The target was a DNA-binding MarR family transcriptional regulator from Alphaproteobacteria.

Target sequence: MPAELRPSQALRLWHDVTLDLVRDTEHDLSARQMAVLLTIYLDLPPHTVRGLAEKLGVTKPAITRALDTMGRLGLVSRHRDPADRRNVVIQRTLAGALAVERLGDIVIARHRELPL

Starting minibinder: SIVYSPEIKKEAEELEKILRKYKPDVSEEDAEFFRENAKEALYYIKEKKDKELGIKVTNRIKLMFGQDAEEVYKKLMKQIEEI

Predicted structure:
């Protein structure tokens, strides 16, 4: 079992990670956008607007807006399903994989530096 | 840039064959990404004996390819355990 964080350590970790996200990442993603991004890269495909909306508990237009932003940033790509052109499937990109890797790196680094 | 040994190059080709078993329609751009990172992972595992960097690059492959890279991921992680 991983060691448990005390409440003060959890807040310090979150504080330090969010400061690094502001300072060190190219994109100031909202919490919703980051949740969508991480879901695409950590959960099993296929990823669709409907599936993401259900999983995150938000509307389909809200998912579409998040995907529009992340698509412009190169963090995801979107394709219409040839079998059903109303169905938009989201795919990973090289830039998105590297961006998610960097998010993980930030958490690891700040976890290593947590005071007692 | 790093010049990889013939053994690393050959093993990376075998790993790509495994990936293509699960993702036969992989684009050339994605396949090149795979080959370069497979060689890098093997370099850290076999030549540098660096568990941390070996794990990092192995995980990068998994982030991009997901379940299609599961067998590759498991093979690399097994070698890392043997360091």
């Amino acid at each position: 079992m991983p060691a448990e964080l005390r409440p003060s350590q959890a807040l310090r970790l979150w504080h330090d990670v969010t400061l690094d996200l502001v300072r060190d990442t190219e994109h100031d993603l909202s919490a919703r956008q980051m949740a969508v991004l991480l879901t695409i890269y950590l959960d099993l495909p296929p990823h669709t607007v409907r599936g993401l909306a259900e999983k995150l508990g938000v509307t389909k237009p809200a998912i579409t807006r998040a995907l529009d932003t992340m698509g412009r940033l190169g963090l995801v790509s979107r394709h219409r399903d040839p079998a059903d052109r109303r169905n938009v499937v989201i795919q990973r990109t090289l830039a998105g994989a590297l961006a998610v890797e960097r998010l993980g790196d930030i958490v690891i680094a700040r976890h290593r530096e947590l005071p007692l | 840039s790093i010049v990889y040994s013939p053994e690393i190059k050959k093993e990376a080709e075998e790993l790509e064959k495994i990936l293509r078993k699960y993702k036969p329609d992989v684009s050339e751009e994605d396949a090149e990404f795979f080959r370069e990172n497979a060689k890098e992972a093997l370099y850290y595992i076999k030549e540098k004996k660096d568990k941390e960097l070996g794990i990092k690059v192995t995980n990068r492959i998994k982030l991009m390819f997901g379940q299609d890279a599961e067998e590759v991921y498991k093979k690399l992680m097994k070698q890392i355990e043997e360091i």

All structures and effects on binding described here came from computer predictions, and none was measured.

Once L63F was introduced in the first step, the design became a far weaker predicted binder. The binder's Leu63, on helix 3, had rested against target Val100 and Glu101 and made a backbone hydrogen bond to target Arg92. With phenylalanine there, the binder could no longer be placed reliably on the target. Both side chains are hydrophobic, so the trouble may have been the size and shape of the ring. The starting design remained the running best.

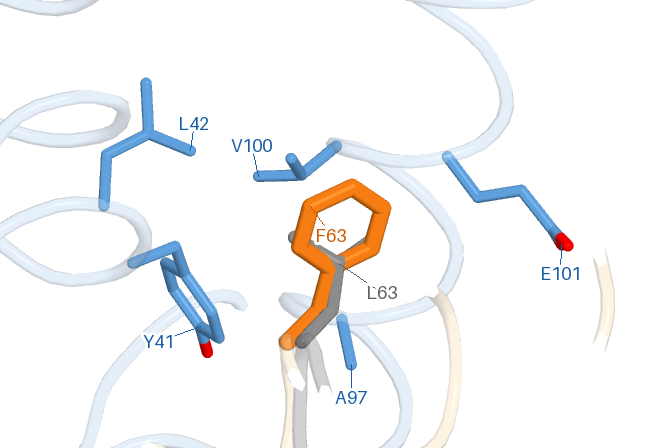
L63F, with the old side chain in gray, the new one in orange, and target Tyr41, Leu42, Ala97, Val100 and Glu101 in blue. Here and below, any dashes link polar atoms that lie close in one sampled model; the text follows the consensus of the predictions, so the two can differ.

The short version for D30I+K56F+G66Y: likely much worse binding. In the binder, Asp30 on helix 2 had only grazed target Leu94, and the loop residue Gly66 had only grazed target Arg92. Lys56 on helix 3 was more involved, forming salt bridges with target Glu101 and Asp105. The variant gave no convincing complex. Losing those bridges was a plausible cause, but with three swaps at once the blame could not be assigned.

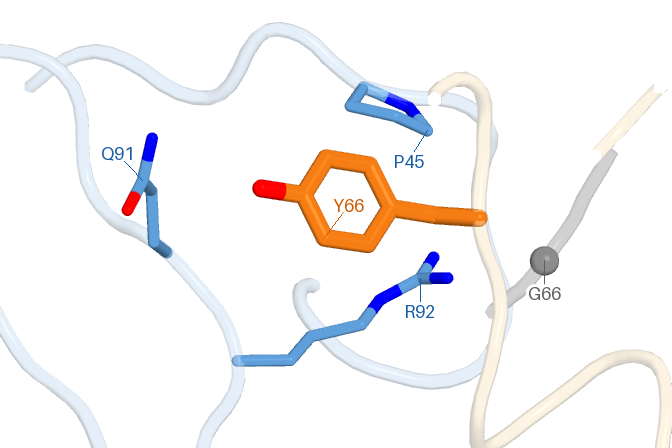
The G66Y swap beside target Pro45, Gln91 and Arg92.

K56H, tried alone, was likely a major setback. Lysine carries a positive charge at the end of a long, flexible chain, which had let the binder reach both Glu101 and Asp105 on the target. Histidine is shorter and mostly uncharged at neutral pH, which may explain why no dependable binding arrangement emerged.

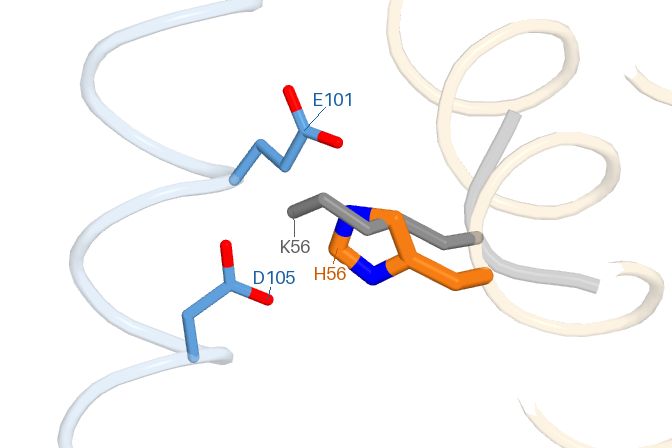
K56H with target Glu101 and Asp105.

The predicted outcome of R60Y was a large loss of binding to the target. Arg60, one turn along the binder's helix 3 from Lys56, had done two jobs: it lay against target Leu98 and Glu101, and it paired its charge with that same glutamate. Tyrosine offers a surface for packing but cannot form the salt bridge. Its actual contacts could not be judged, because the binder's position became uncertain.

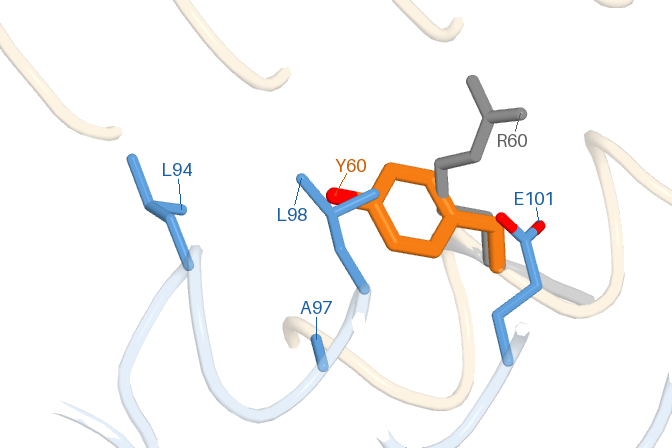
R60Y overlaid on the earlier design's pose, near target Leu94, Ala97, Leu98 and Glu101.

The computed affinity of the K56N variant, set against the running best, came out far behind. The complex was poorly defined here too. Asparagine can donate hydrogen bonds to carboxylates, but it is short and neutral, so polarity alone apparently could not replace lysine's bridges to the target's acidic pair.

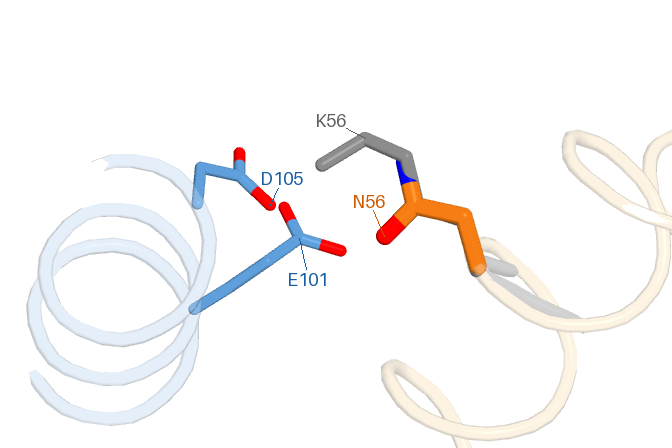
K56N superimposed on the earlier design's pose, with target Glu101 and Asp105.

With K56Y applied, binding to the target was presumably much reduced. Tyrosine reaches farther than asparagine and also has a polar tip, yet it gave no trustworthy docking either. That suggested target Glu101 and Asp105 needed a positive partner more than a long, polar one.

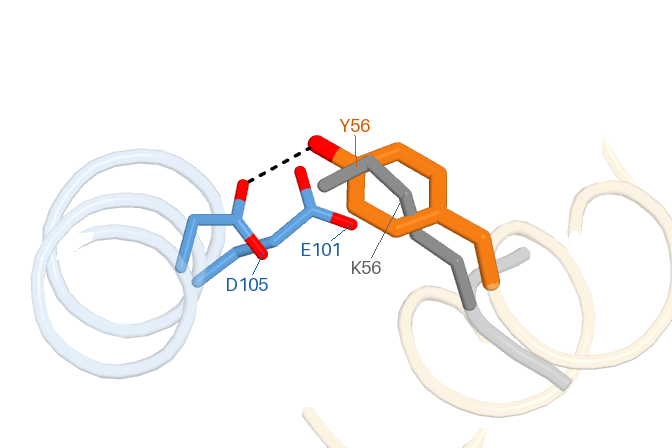
K56Y next to target Glu101 and Asp105.

Once M64E went in, the modelled binding became far weaker. Met64, late in the binder's helix 3, had nestled against target Arg92, Thr93, Leu94 and Ala97, whereas the glutamate variant found no clear place to sit. Although an arginine was close by, pressing a carboxylate against leucine and alanine probably cost too much, since charged groups give up their surrounding water reluctantly.

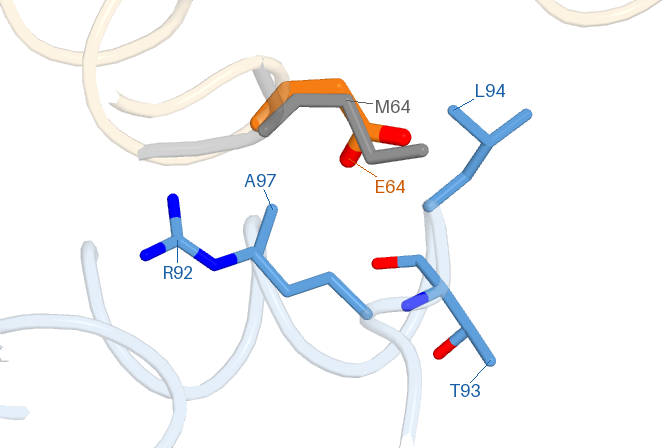
M64E overlaid on the earlier design's pose, among target Arg92, Thr93, Leu94 and Ala97.

The short version for G66H: likely no real change. Where the binder's loop glycine had just brushed target Arg92, histidine hydrogen bonded to the backbone of target Leu42 and touched target Asp43, Leu44, Pro45 and Arg92. Binder Gln67 also picked up a contact with target Pro45. The richer set of contacts did not explain the flat result, though losing glycine's backbone freedom may have offset it. The swap was not kept.

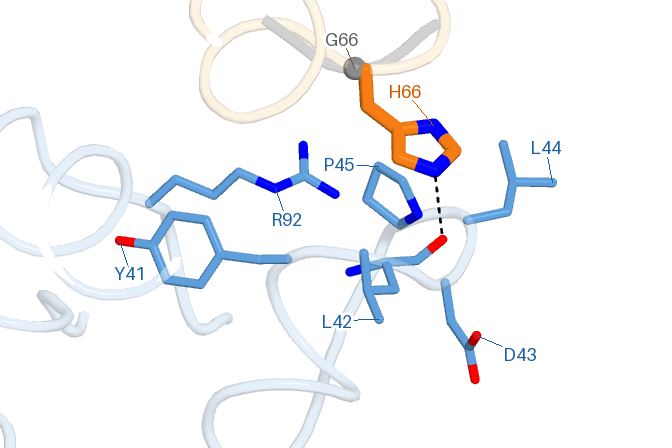
G66H alongside target Leu42, Asp43, Leu44, Pro45 and Arg92.

Q67P was likely an improvement. At the start of the binder's helix 4, Gln67 had leaned on target Leu44, and proline instead met the neighboring Pro45 in that target loop. Binder Lys62 also gained a backbone hydrogen bond to target Arg92. Proline often suits the first turn of a helix, so it may have steadied the backbone while offering a compact nonpolar surface. This variant became the running best.

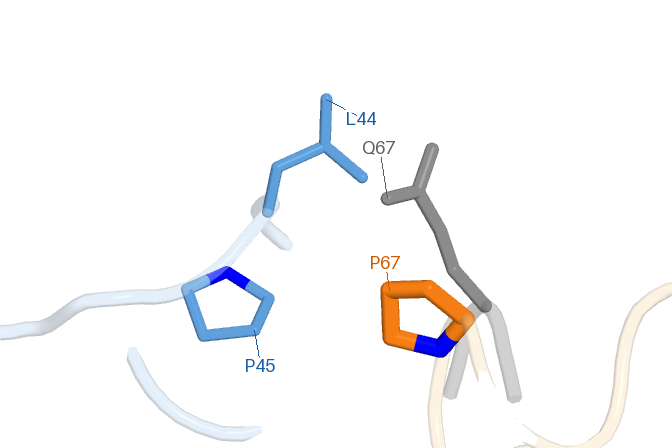
Q67P with target Leu44 and Pro45.

The expected outcome of K56L, made on the new Pro67 background, was a steep loss of binding. Binder Lys56 had still been bridging target Glu101 and Asp105, and with leucine no reliable complex formed in the prediction. Leucine is comfortable in helices, so the missing charge seemed a better explanation than damage to helix 3.

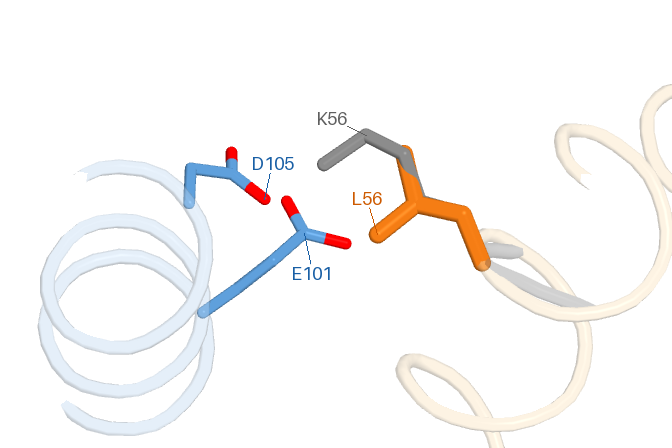
K56L placed on the earlier design's pose, beside target Glu101 and Asp105.

The predicted affinity of M64E, tried again and set against the new running best, came out far behind. Methionine had been covering target Thr93, Leu94 and Ala97, and glutamate once more left the binder's placement unresolved. The nearby proline evidently did nothing to make this largely nonpolar patch accept a negative charge.

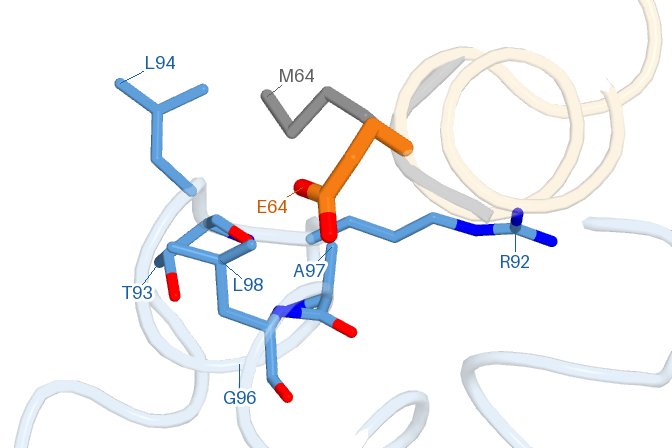
M64E laid onto the Pro67 design's pose, with target Arg92, Thr93, Leu94, Ala97 and Leu98.

With R60H+L63W+M64L applied, binding was presumably sharply reduced. This step changed much of the contact face of helix 3: Arg60 had engaged target Leu98 and Glu101, Leu63 target Arg92, Val100 and Glu101, and Met64 target Thr93, Leu94 and Ala97. No credible interface remained to inspect. Removing the charge at 60 and adding a large ring at 63 both echoed earlier losses, but the individual effects, including that of M64L, could not be separated.

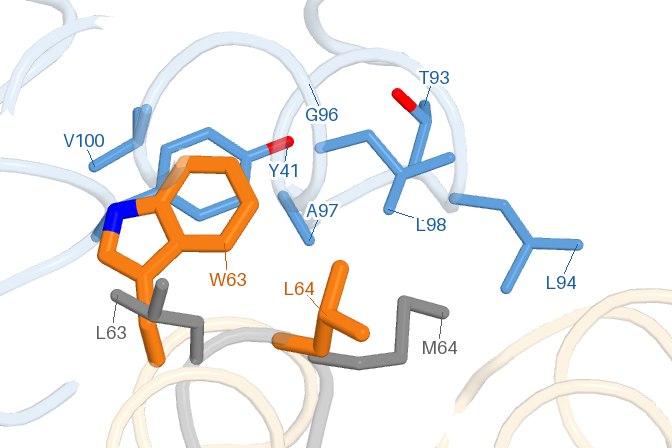
L63W and M64L overlaid on the earlier design's pose, near target Tyr41, Thr93, Leu94, Ala97 and Val100.

Once R60L was introduced, the design became a much weaker binder in the prediction. This time the contacts could be read. Leucine touched target Ala97, Leu98 and Glu101, preserving the packing but giving up the salt bridge. Elsewhere, binder Asp25 gained a salt bridge and a backbone hydrogen bond with target Arg92, which binder Val26 also touched. Meanwhile, binder Glu29 left target Leu94, binder Glu52 lost its salt bridge to target Arg112, and binder Lys62 lost its hydrogen bond to target Arg92. Together with R60Y, this suggested that arginine's charge helped hold the binder in position in a way that packing could not.

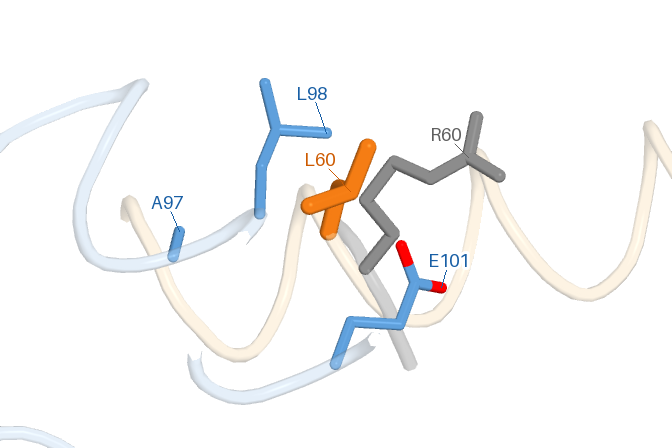
R60L with target Ala97, Leu98 and Glu101.

The short version for L63M: likely far worse binding. Methionine kept the backbone hydrogen bond to target Arg92, but it settled against target Leu42 and Ala97 instead of Val100 and Glu101. The binder's neighboring Met64 lost its own contact with that alanine. Since both a rigid ring and a flexible chain had fared badly as single swaps, the site appeared to favor leucine's particular branched shape.

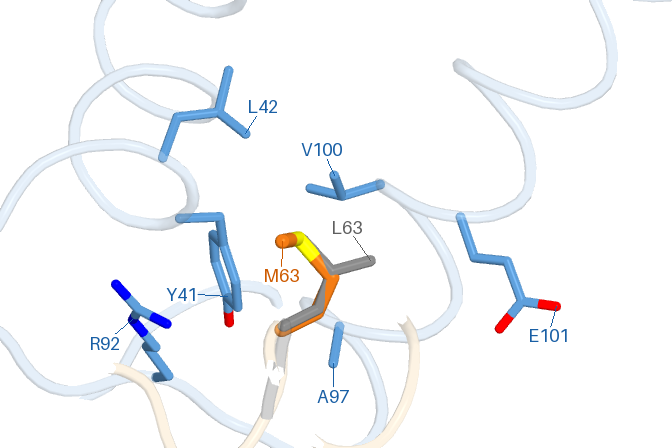
L63M among target Tyr41, Leu42, Arg92, Ala97, Val100 and Glu101.

E29L was likely a setback, though a less severe one. Glu29 on the binder's helix 2 had lain against target Leu94, and its replacement made no lasting contact with the target. Leucine might look like the natural partner for another leucine, but long charged side chains can also pack through their methylene groups, and the branched side chain may have been poorly placed to do the same.

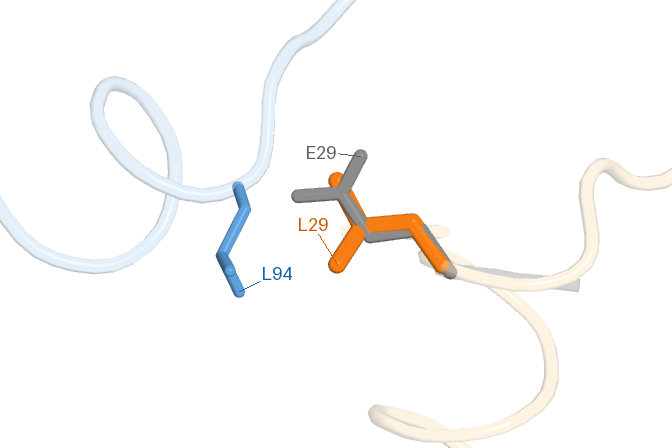
E29L and target Leu94.

The computed outcome of D30E was a gain in binding to the target. The contacts did not explain it: Asp30 on the binder's helix 2 had scarcely reached target Leu94, and Glu30 had no persistent partner on the target. Glutamate keeps the charge and favors helices more than aspartate does, so a steadier helix 2 was one possibility. The running best now carried D30E+Q67P.

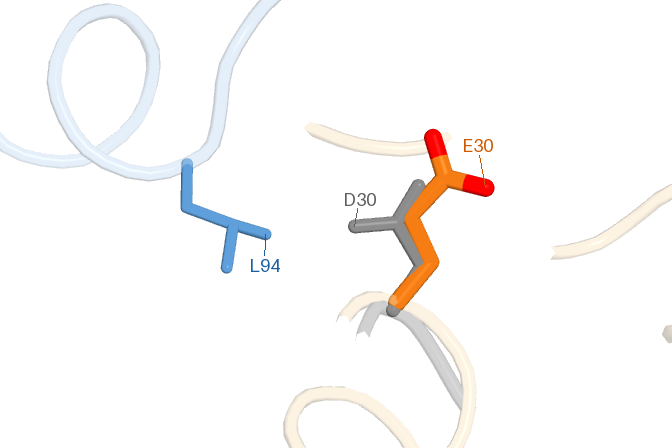
D30E shown with target Leu94.

The modelled affinity of the K56M variant came out far behind that running best. Lysine had lain along target Glu101 while bridging it and Asp105, and methionine left no well-defined complex. This was an informative comparison, because methionine is long and unbranched like lysine but has no charge. Every replacement tried at binder position 56 thus pointed to the positive charge as the important feature.

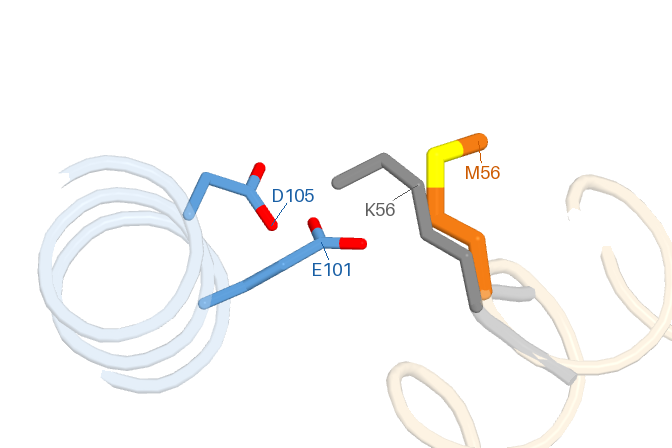
K56M near target Glu101 and Asp105.

With E29K+E40L+M64A applied, binding to the target was presumably enhanced. On the binder's helix 2, Lys29 kept the contact with target Leu94 despite the reversed charge, and position 40 had no consistent target contact before or after. On helix 3, Ala64 only skimmed target Arg92, Leu94 and Ala97, giving up methionine's fuller packing. Binder Glu30 now reached target Leu94 and binder Leu63 added target Ala97, while binder Lys62 lost its hydrogen bond to target Arg92. The smaller residue at 64 may have let these side chains settle closer, but no swap was tested alone, so none could take the credit. All three were carried into the running best.

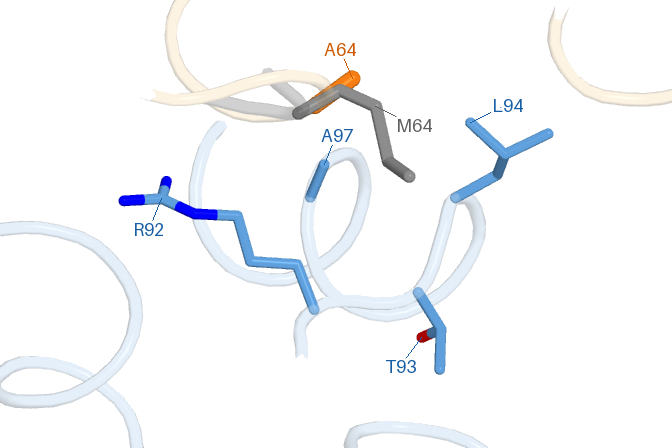
The M64A swap with target Arg92, Thr93, Leu94 and Ala97.

Once A64E was introduced, predicted binding became far weaker. Alanine had sat lightly by target Arg92, Leu94 and Ala97, and with glutamate the binder could not be docked with any certainty. Glutamate had now fared badly here on three backgrounds. Since the running best managed without methionine, the likelier problem was forcing a charged group against this patch, rather than losing methionine's contacts. The swap was dropped.

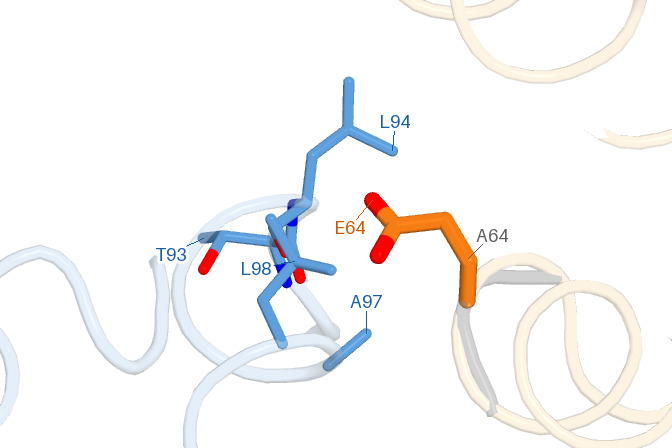
A64E superimposed on the earlier design's pose, beside target Thr93, Leu94, Ala97 and Leu98.

The best design overall carried E29K+D30E+E40L+M64A+Q67P. It was predicted to bind far better than the starting design, with a confidently modelled interface.

Final sequence: SIVYSPEIKKEAEELEKILRKYKPDVSEKEAEFFRENAKLALYYIKEKKDKELGIKVTNRIKLAFGPDAEEVYKKLMKQIEEI

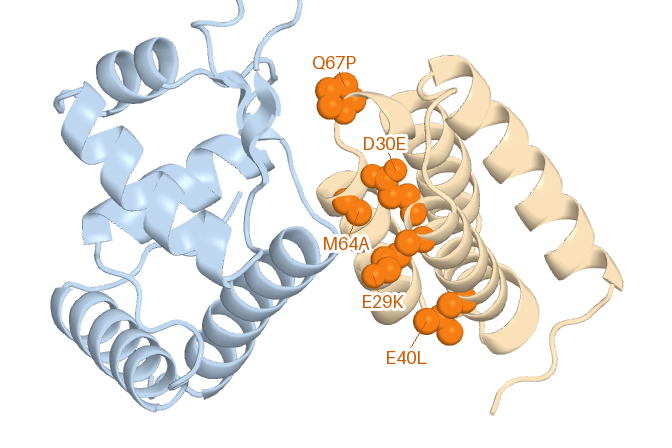
The whole final complex, with the target in pale blue, the binder in pale orange, and side chains that differ from the start as orange spheres.

Taken together, the predictions favored a binder whose helix 3 presented long, positive side chains to the target's acidic residues: Lys56 to target Glu101 and Asp105, and Arg60 to target Glu101 while also resting on Leu98. They favored leucine at binder position 63, fitted against target Ala97, Val100 and Glu101, with a backbone hydrogen bond to target Arg92. Binder Glu52 paired with target Arg112 and binder Phe33 covered target Leu94 and Leu98, although neither was varied. Around that core, the preferred design had the long side chains of Lys29 and Glu30 against target Leu94, Pro67 against target Pro45, and an uncharged residue at 64, where alanine sufficed alongside its companion swaps.

The binder changes to avoid, according to the predictions, were removing the positive charge at 56 or 60, putting an aromatic ring or methionine at 63, placing glutamate at 64 and, less severely, placing leucine at 29.